# Editing a minibinder against a KTSC domain-containing protein

The target is a KTSC domain-containing protein, with this sequence: MSHEVYSDEDFQIVKRRDYIVIRKNHPYEFHSHFHKYSGARSLIKMFYKRIQPEDDYFNTAMKRVTTAEEFNNFVPQRRKQNYYNVNKGGKRR

The starting minibinder has this sequence: SDLEIIKRLLRSAGFSEKEVRVVVNLLSSGNPDPKATAGYTAAQLRTLKDRAIRTLRERGLDSELIEIVDDIMATNIEEVRERRAAA

Predicted starting complex, target first:
């Protein structure tokens, strides 16, 4: 089933199999998908705060609802670069 | 509509008219109306949601629809909490 479950000035969220965040007044390819409603709402909150998400999934989703010019003017998020991640450092790939 | 089915199931299970109105508000397409939830703390809203979800499951509502309702209500309860803290 396909239902609009959220709407504001710049966005709507439509539920089909998953939640689709759609940028209003833009070509139809300006949209991204979320399994949970909370994720879809979080993307919209980050947009209004002009944040480049640090999380890879949210970062990709934000790029899909913004132009490159818009995205490049957003401010990088820094929450996941805390001391714990720096100190543990287990990883490379 | 799915909303009318939900209301009917909740009323038949003994939810009050006030409780039904709060559930409907938490399912609205937008931010919850603070007046509609003013009589409830965030914890009370979560309890009401959990009761509603259990009731809908027991009454055989579609499991996919239950997941949607749960997700929207949980998210909108957090919006109520955040907006109250900002005011």
């Amino acid at each position: 089933m396909s239902h609009e479950v959220y709407s504001d000035e710049d966005f709507q969220i439509v539920k089909r199999r998953d939640y689709i965040v759609i940028r209003k007044n833009h070509p139809y390819e300006f949209h991204s998908h979320f399994h949970k409603y909370s994720g879809a709402r979080s993307l919209i909150k980050m947009f209004y705060k002009r944040i480049q998400p640090e999380d890879d999934y949210f970062n990709t989703a934000m790029k899909r609802v913004t132009t490159a010019e818009e995205f490049n003017n957003f401010v990088p998020q820094r929450r996941k670069q805390n001391y714990y991640n720096v100190n543990k450092g287990g990883k490379r790939r | 509509s799915d909303l009318e089915i939900i209301k009917r199931l909740l009323r038949s299970a003994g939810f009050s008219e006030k409780e039904v109105r709060v559930v409907v508000n938490l399912l609205s397409s937008g931010n919850p109306d603070p007046k509609a939830t003013a009589g409830y703390t965030a914890a009370q809203l979560r309890t009401l949601k959990d009761r509603a979800i259990r009731t809908l499951r027991e009454r055989g509502l579609d499991s996919e629809l239950i997941e949607i309702v749960d997700d929207i209500m949980a998210t909108n309860i957090e919006e109520v909490r955040e907006r109250r803290a900002a005011a």

Nothing here rests on measurement: all structures and outcomes are computed predictions.

Candidate 1. If the binder undergoes Ile5Leu/Glu79Asp, its complex with the target is predicted to form about as readily. In binder helix 4, Asp79 keeps the salt bridges that Glu79 makes with target Arg41 and Lys45, so a shorter acid seems to suffice. Position 5, in helix 1, has no steady target contact either way. Binder Asp71 gains a hydrogen bond to target Tyr19, but the starting design remains the incumbent, the design on which the next edits are made.

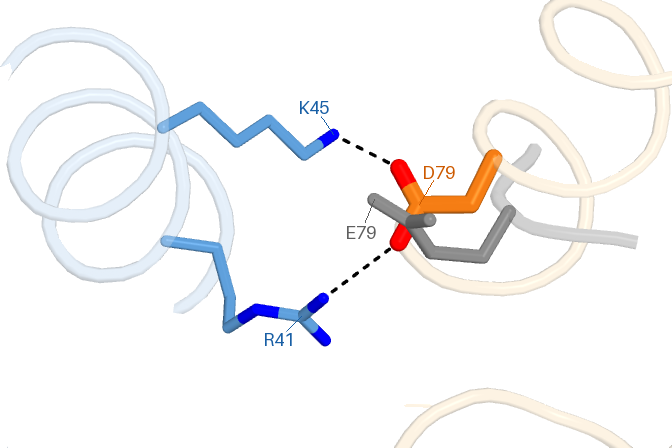
Glu79Asp beside target Arg41 and Lys45, with the old side chain in gray, the new one in orange and target residues in blue. Throughout, dashed lines are the polar contacts of just the one model drawn; some don't hold up in repeat predictions, and the text doesn't count them.

Candidate 2. If Asn31Gln is made, the binder is expected to bind about equally well. Asn31, in a binder loop, hydrogen-bonds to target Arg41, whereas the longer glutamine only grazes it. Meanwhile binder Asp71 gains packing and a hydrogen bond with target Tyr19. Either the loop's bond matters little or these changes offset each other. The incumbent stays.

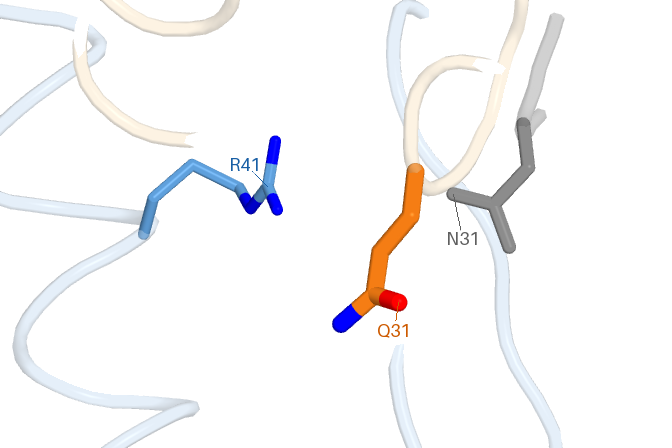
Asn31Gln next to target Arg41.

Candidate 3. The Ser29Asp/Leu65Lys/Asp71Gly variant is predicted to perform worse than the incumbent and is dropped. In the incumbent, loop residue Ser29 rests on target Val5. In helix 4, Leu65 has no steady partner, while Asp71 lies against target Lys36 and Tyr37 and hydrogen-bonds to the Tyr37 backbone. Glycine would remove that side chain and could loosen the helix, but the variant has no reliable pose, and no single edit can be blamed.

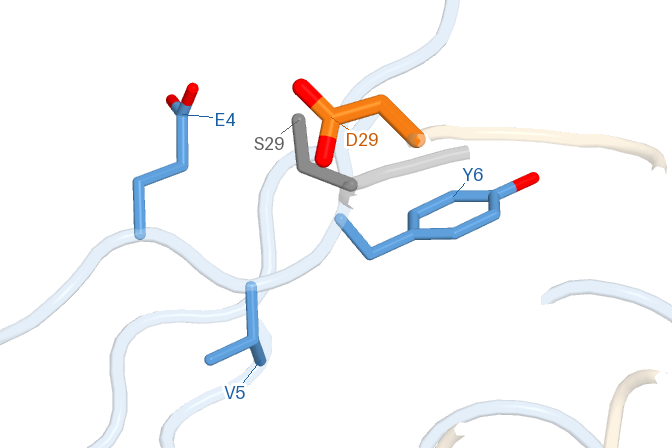
Ser29Asp with target Glu4, Val5 and Tyr6.

Candidate 4. For Asn31Gly/Glu82Trp, the predicted change in binding is a decrease. Glycine cannot make the side-chain hydrogen bond of an asparagine to target Arg41, and tryptophan cannot replace the salt bridge from Glu82, in helix 4, to target Lys45. Either loss could matter, though the variant cannot be placed confidently enough to show its contacts. Neither edit is kept.

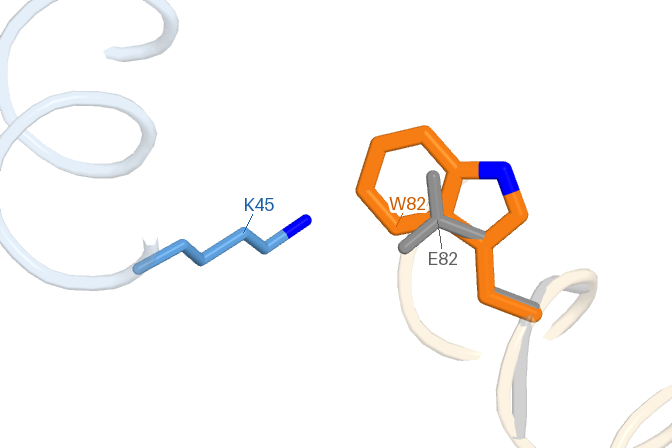
Glu82Trp near target Lys45, with the variant laid onto the earlier design's pose.

Candidate 5. With Asp71Ile, the binder is predicted to grip the target worse, so the incumbent stands. No dependable pose emerges, but this time the loss belongs to a single position. Isoleucine is branched and nonpolar, with no side-chain oxygen to accept a hydrogen bond from the backbone of target Tyr37. The site probably needs a polar partner.

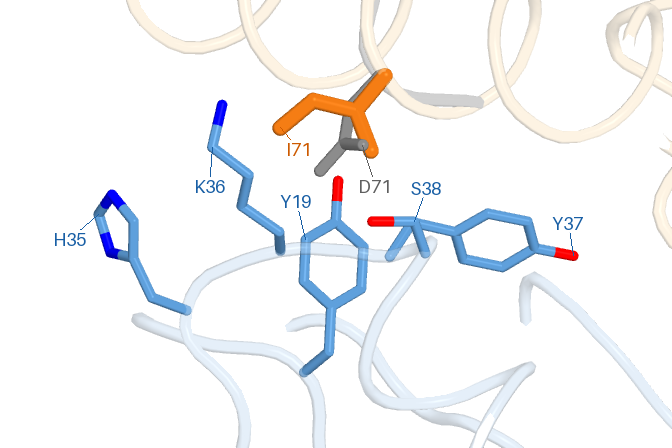
Asp71Ile overlaid on the earlier design's pose, among target Tyr19, Lys36 and Tyr37.

Candidate 6. Ile72Val/Thr75Trp leaves the design a far stronger predicted binder, and it becomes the incumbent. Both positions lie in helix 4. Val72 still packs against target Tyr37 but gives up isoleucine's contact with target Val5. Trp75 meets the same target helix residues as threonine, Tyr37, Ser38 and Arg41, and its broad ring plausibly buries more of their surface, although the edits are not tested separately. Binder Asp71 trades its bond to the Tyr37 backbone for packing and a hydrogen bond with target Tyr19. The gain comes even though binder Asn76 and Glu79 lose their polar links to Arg41.

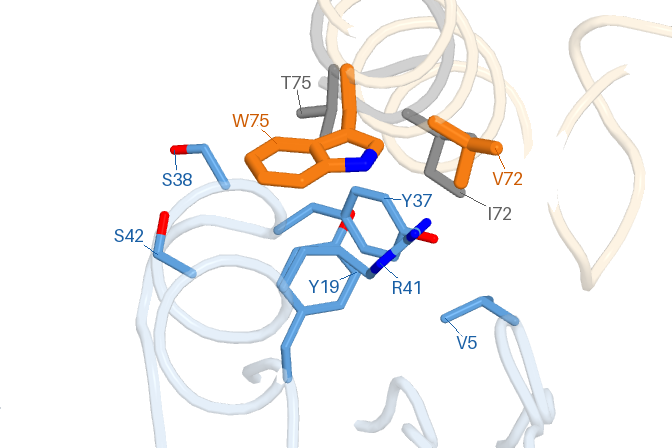
Ile72Val/Thr75Trp with target Val5, Tyr37, Ser38 and Arg41.

Candidate 7. If the binder undergoes Ser29Pro, the complex is expected to form about as readily. Serine and proline make the same backbone-to-backbone hydrogen bond with Ser7, in a target strand, and proline adds packing against target Tyr6. A contact made through the main chain may explain why this swap is tolerated. The incumbent keeps Ser29.

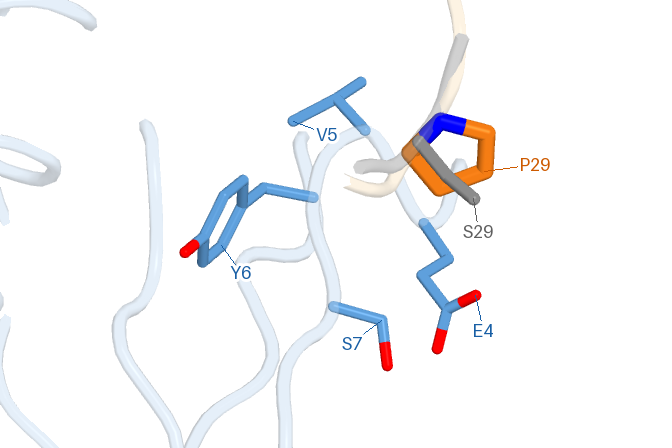
Ser29Pro alongside target Val5, Tyr6 and Ser7.

Candidate 8. If Ile53Val/Ile68Val/Trp75Thr is made, the binder is predicted to bind worse. Position 53, in helix 3, has no steady target contact, and position 68, in helix 4, leans on target Lys15 with either side chain. Thr75 still touches target Tyr37, Ser38 and Arg41, and binder Asn76 and Glu79 regain their links to Arg41. However, binder Ser29 loses its bond to target Ser7, and binder Asp71 its packing against target Tyr19. Removal of the large ring is the likeliest cause, and the incumbent is unchanged.

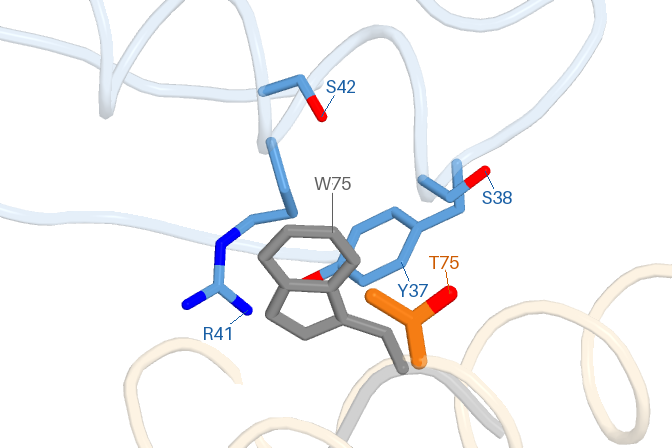
Trp75Thr facing target Tyr37, Ser38, Arg41 and Ser42.

Candidate 9. Against the target, the Asp71Met variant is predicted to perform far worse than the incumbent and is discarded. Asp71 hydrogen-bonds to target Tyr19 and nestles against Tyr19 and Tyr37, while the methionine variant has no trustworthy pose. A flexible nonpolar chain now fails where a branched one did, which suggests that the missing polar group matters more than shape.

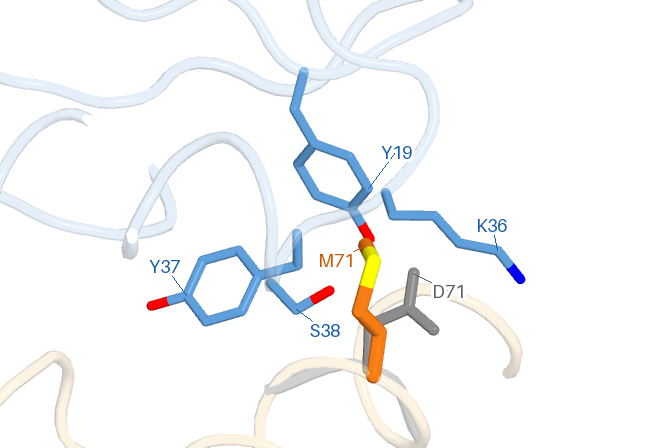
Asp71Met laid onto the earlier design's pose, near target Tyr19, Lys36 and Tyr37.

Candidate 10. For Asp71Glu, the computed change in binding is an increase, and the edit is carried forward. Glu71 keeps the hydrogen bond to target Tyr19 and the packing against target Tyr19 and Tyr37, and it adds a hydrogen bond to the Tyr37 backbone. The extra methylene apparently lets the carboxylate reach that backbone without letting go of Tyr19.

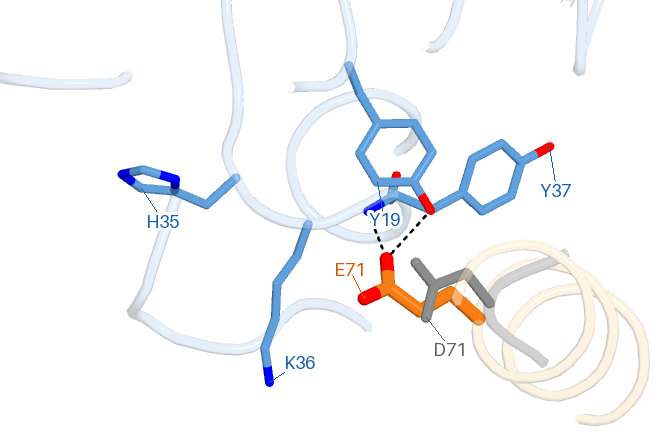
Asp71Glu among target Tyr19, His35, Lys36 and Tyr37.

Candidate 11. With Ile6Val/Leu65Asp/Ile68Val, the binder is predicted to grip the target better, making this the new incumbent. Position 6, in helix 1, has no lasting target contact before or after. Asp65 just brushes target Met1, and Val68 rests on target Lys15 as isoleucine does. These small differences do not explain the gain, and no single edit can take the credit.

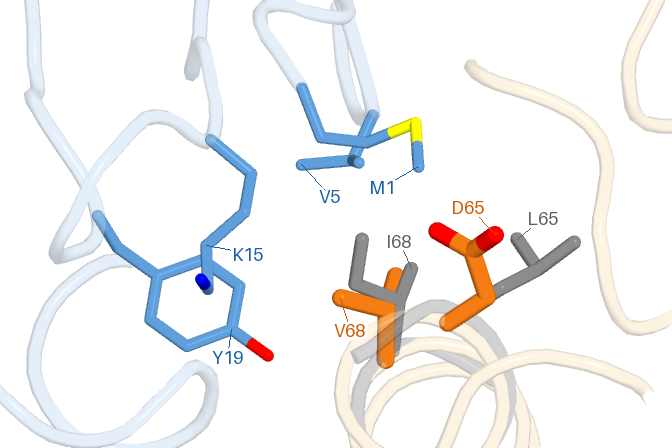
Leu65Asp/Ile68Val with target Met1, Val5, Lys15 and Tyr19.

Candidate 12. Glu79Gln leaves the design a weaker predicted binder and is not kept. The salt bridge with target Lys45 dwindles to a glancing touch, and binder Trp75 also loses the packing it has against that lysine in the incumbent. Glutamine is about the size of glutamate but neutral. Since aspartate is tolerated in candidate 1, charge appears to count for more than length here.

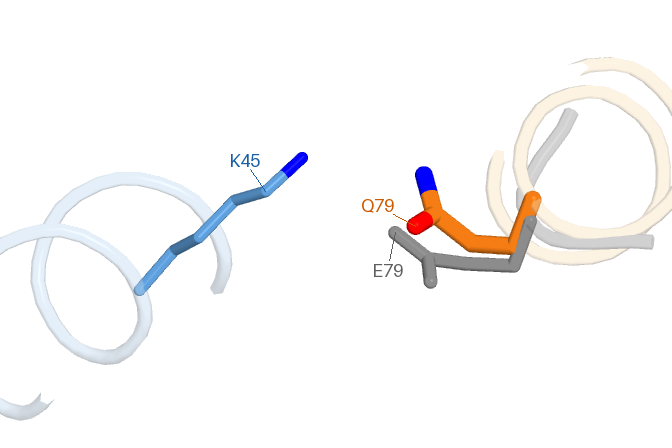
Glu79Gln beside target Lys45.

Candidate 13. If the binder undergoes Lys18Arg/Glu71Asp, the complex is predicted to form less readily, and the incumbent holds. Position 18, in helix 2, makes no steady target contact in either form. Asp71 keeps the hydrogen bond to target Tyr19 and packs against target Tyr19 and Tyr37, but lacks the bond to the Tyr37 backbone. This mirrors candidate 10 and points to the shorter acid, though an effect of binder Arg18 cannot be excluded.

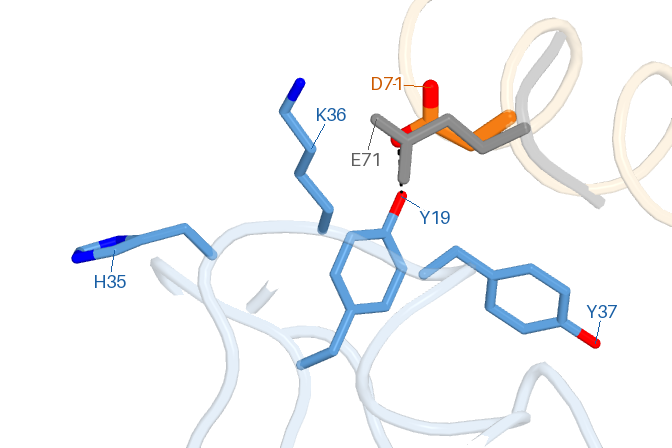
Glu71Asp with target Tyr19, His35, Lys36 and Tyr37.

Candidate 14. If Gly30Tyr/Glu64Tyr is made, the binder is expected to bind far worse. Loop residue Gly30 only skims target Ser7, whereas Tyr30 packs against target Tyr6 and Ser7 and bonds to the Ser7 backbone. Its binder neighbours lose out: Ser29 lets go of Tyr6 and Ser7, and Asn31 loses its bond to target Arg41. In helix 4, Tyr64 replaces a salt bridge to target Lys15 with faint contacts to target Lys15, Arg16 and Arg17, although binder Glu67 takes up a bridge to that lysine. The disturbed loop, the lost acid or both may be responsible, and neither edit is kept.

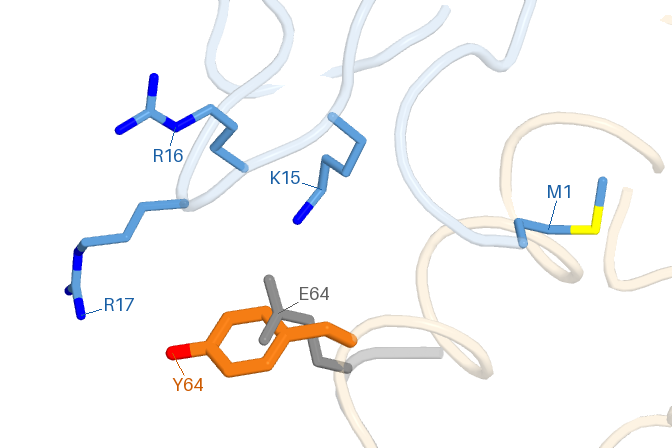
Glu64Tyr near target Lys15, Arg16 and Arg17.

Candidate 15. The Asp65Asn/Val68Glu/Glu79Phe variant is predicted to perform far worse than the incumbent and is set aside. It has no convincing pose, so only the old contacts offer clues. Asp65 hardly reaches target Met1, Val68 gives target Lys15 a nonpolar surface that glutamate would make charged, and Glu79 has a salt bridge with target Lys45 that phenylalanine cannot form. The last loss fits candidate 12, but the contributions cannot be separated.

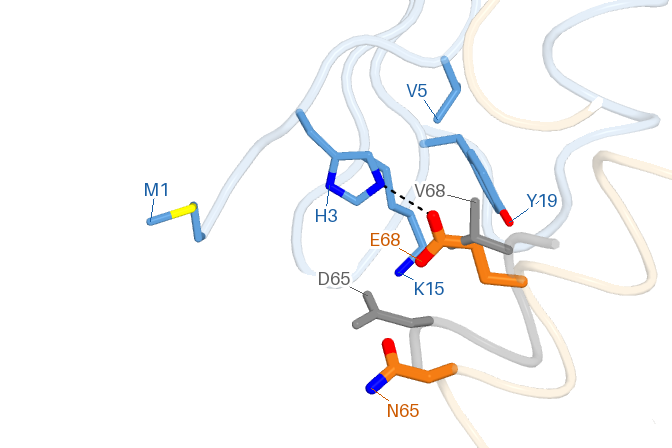
Asp65Asn/Val68Glu with target Met1, Val5, Lys15 and Tyr19.

Candidate 16. For Glu71Asp/Trp75Gln, the predicted change in binding is a large decrease, so the incumbent stays. Asp71 again lacks the bond to the backbone of target Tyr37. Gln75 touches target Tyr37, Ser38 and Arg41 but, unlike tryptophan, misses Lys45. Binder Asn76 and Glu79 reconnect with Arg41, while binder Ser29 loses its bond to target Ser7. The drop exceeds that of candidate 13, which shares Glu71Asp, suggesting that losing the ring carries its own cost.

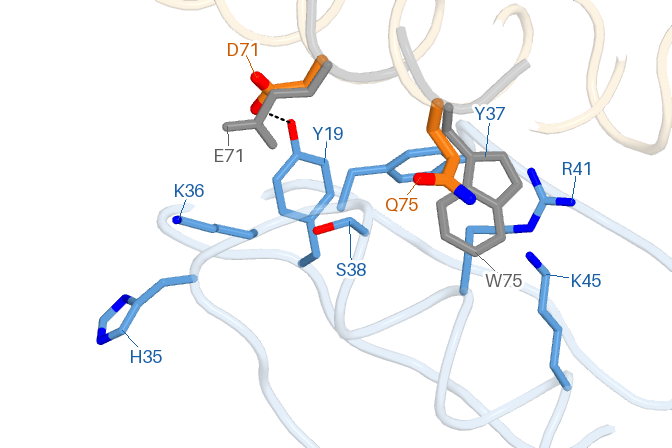
Glu71Asp/Trp75Gln with target Tyr19, Tyr37, Ser38, Arg41 and Lys45.

Candidate 17. With Val68Ile/Trp75Thr, the binder is modelled as gripping the target far worse, and the edits are dropped. Position 68 stays against target Lys15, but Thr75 covers only target Tyr37 and Ser38, giving up Arg41 and Lys45. Once more binder Asn76 and Glu79 link to Arg41, and the bond from binder Ser29 to target Ser7 disappears. The recovered polar contacts seem a poor substitute for broad aromatic packing.

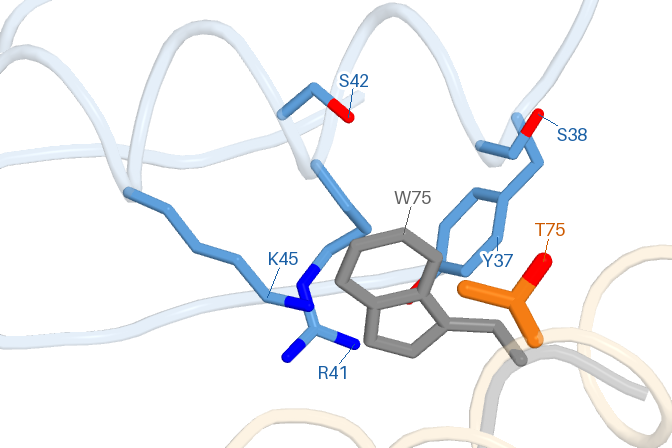
Trp75Thr opposite target Tyr37, Ser38, Arg41 and Lys45.

Candidate 18. Glu64Trp leaves the design a weaker predicted binder, and the incumbent remains. Trp64 lies against target Arg16 and hydrogen-bonds to its backbone, but glutamate's salt bridge with target Lys15 is gone. Because this edit comes alone, it supports what candidate 14 only suggests: this basic patch seems better served by an acid than by an aromatic ring.

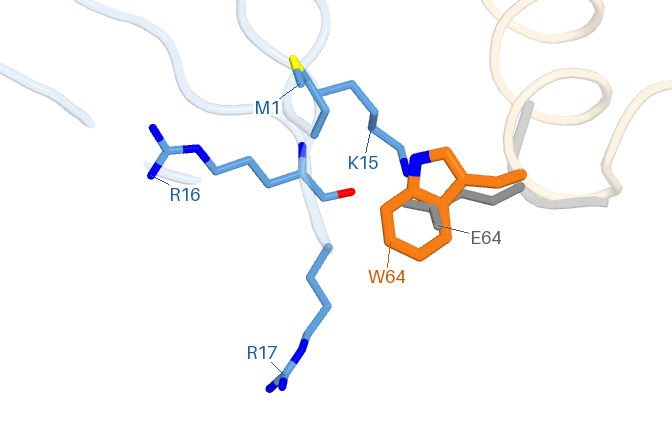
Glu64Trp near target Lys15, Arg16 and Arg17.

The best design overall is candidate 11, which carries Ile6Val/Leu65Asp/Ile68Val/Asp71Glu/Ile72Val/Thr75Trp relative to the start. It is predicted to bind far better than the starting design, and its interface is modelled with confidence.

Its sequence is: SDLEIVKRLLRSAGFSEKEVRVVVNLLSSGNPDPKATAGYTAAQLRTLKDRAIRTLRERGLDSEDIEVVDEVMAWNIEEVRERRAAA

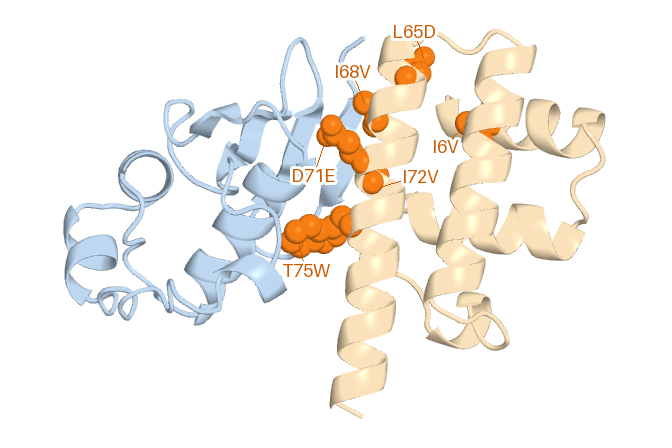
The whole final complex, with the target in pale blue, the binder in pale orange and the side chains that differ from the start as orange spheres.

Against this target, the predictions favor a binder whose helix 4 presents a large aromatic side chain among well-placed acids. Binder Trp75 covers target Tyr37, Ser38, Arg41 and Lys45, and every candidate that replaces it fares worse, although it is never edited alone. Position 71 favors a carboxylate, preferably glutamate, which reaches target Tyr19 and the Tyr37 backbone together. Acids at binder positions 64 and 79 pair with target Lys15 and Lys45 respectively. Binder Glu82 also pairs with Lys45, though the evidence for its importance is less direct.

In supporting roles, binder Val68 and Val72 supply compact nonpolar packing against target Lys15 and Tyr37. In the binder loop, position 29 holds the backbone of target Ser7 as either serine or proline, and Asn31 bonds to target Arg41, though glutamine is tolerated there.

The predictions disfavor nonpolar residues at binder position 71, smaller polar residues at 75, and removal of the charge at 64 or 79. On the weaker evidence of combined edits, they also argue against glycine at 71, a charge at 68 and a bulky ring at 30. They favor designs that keep the broad packing at 75 and the acids on either side of it.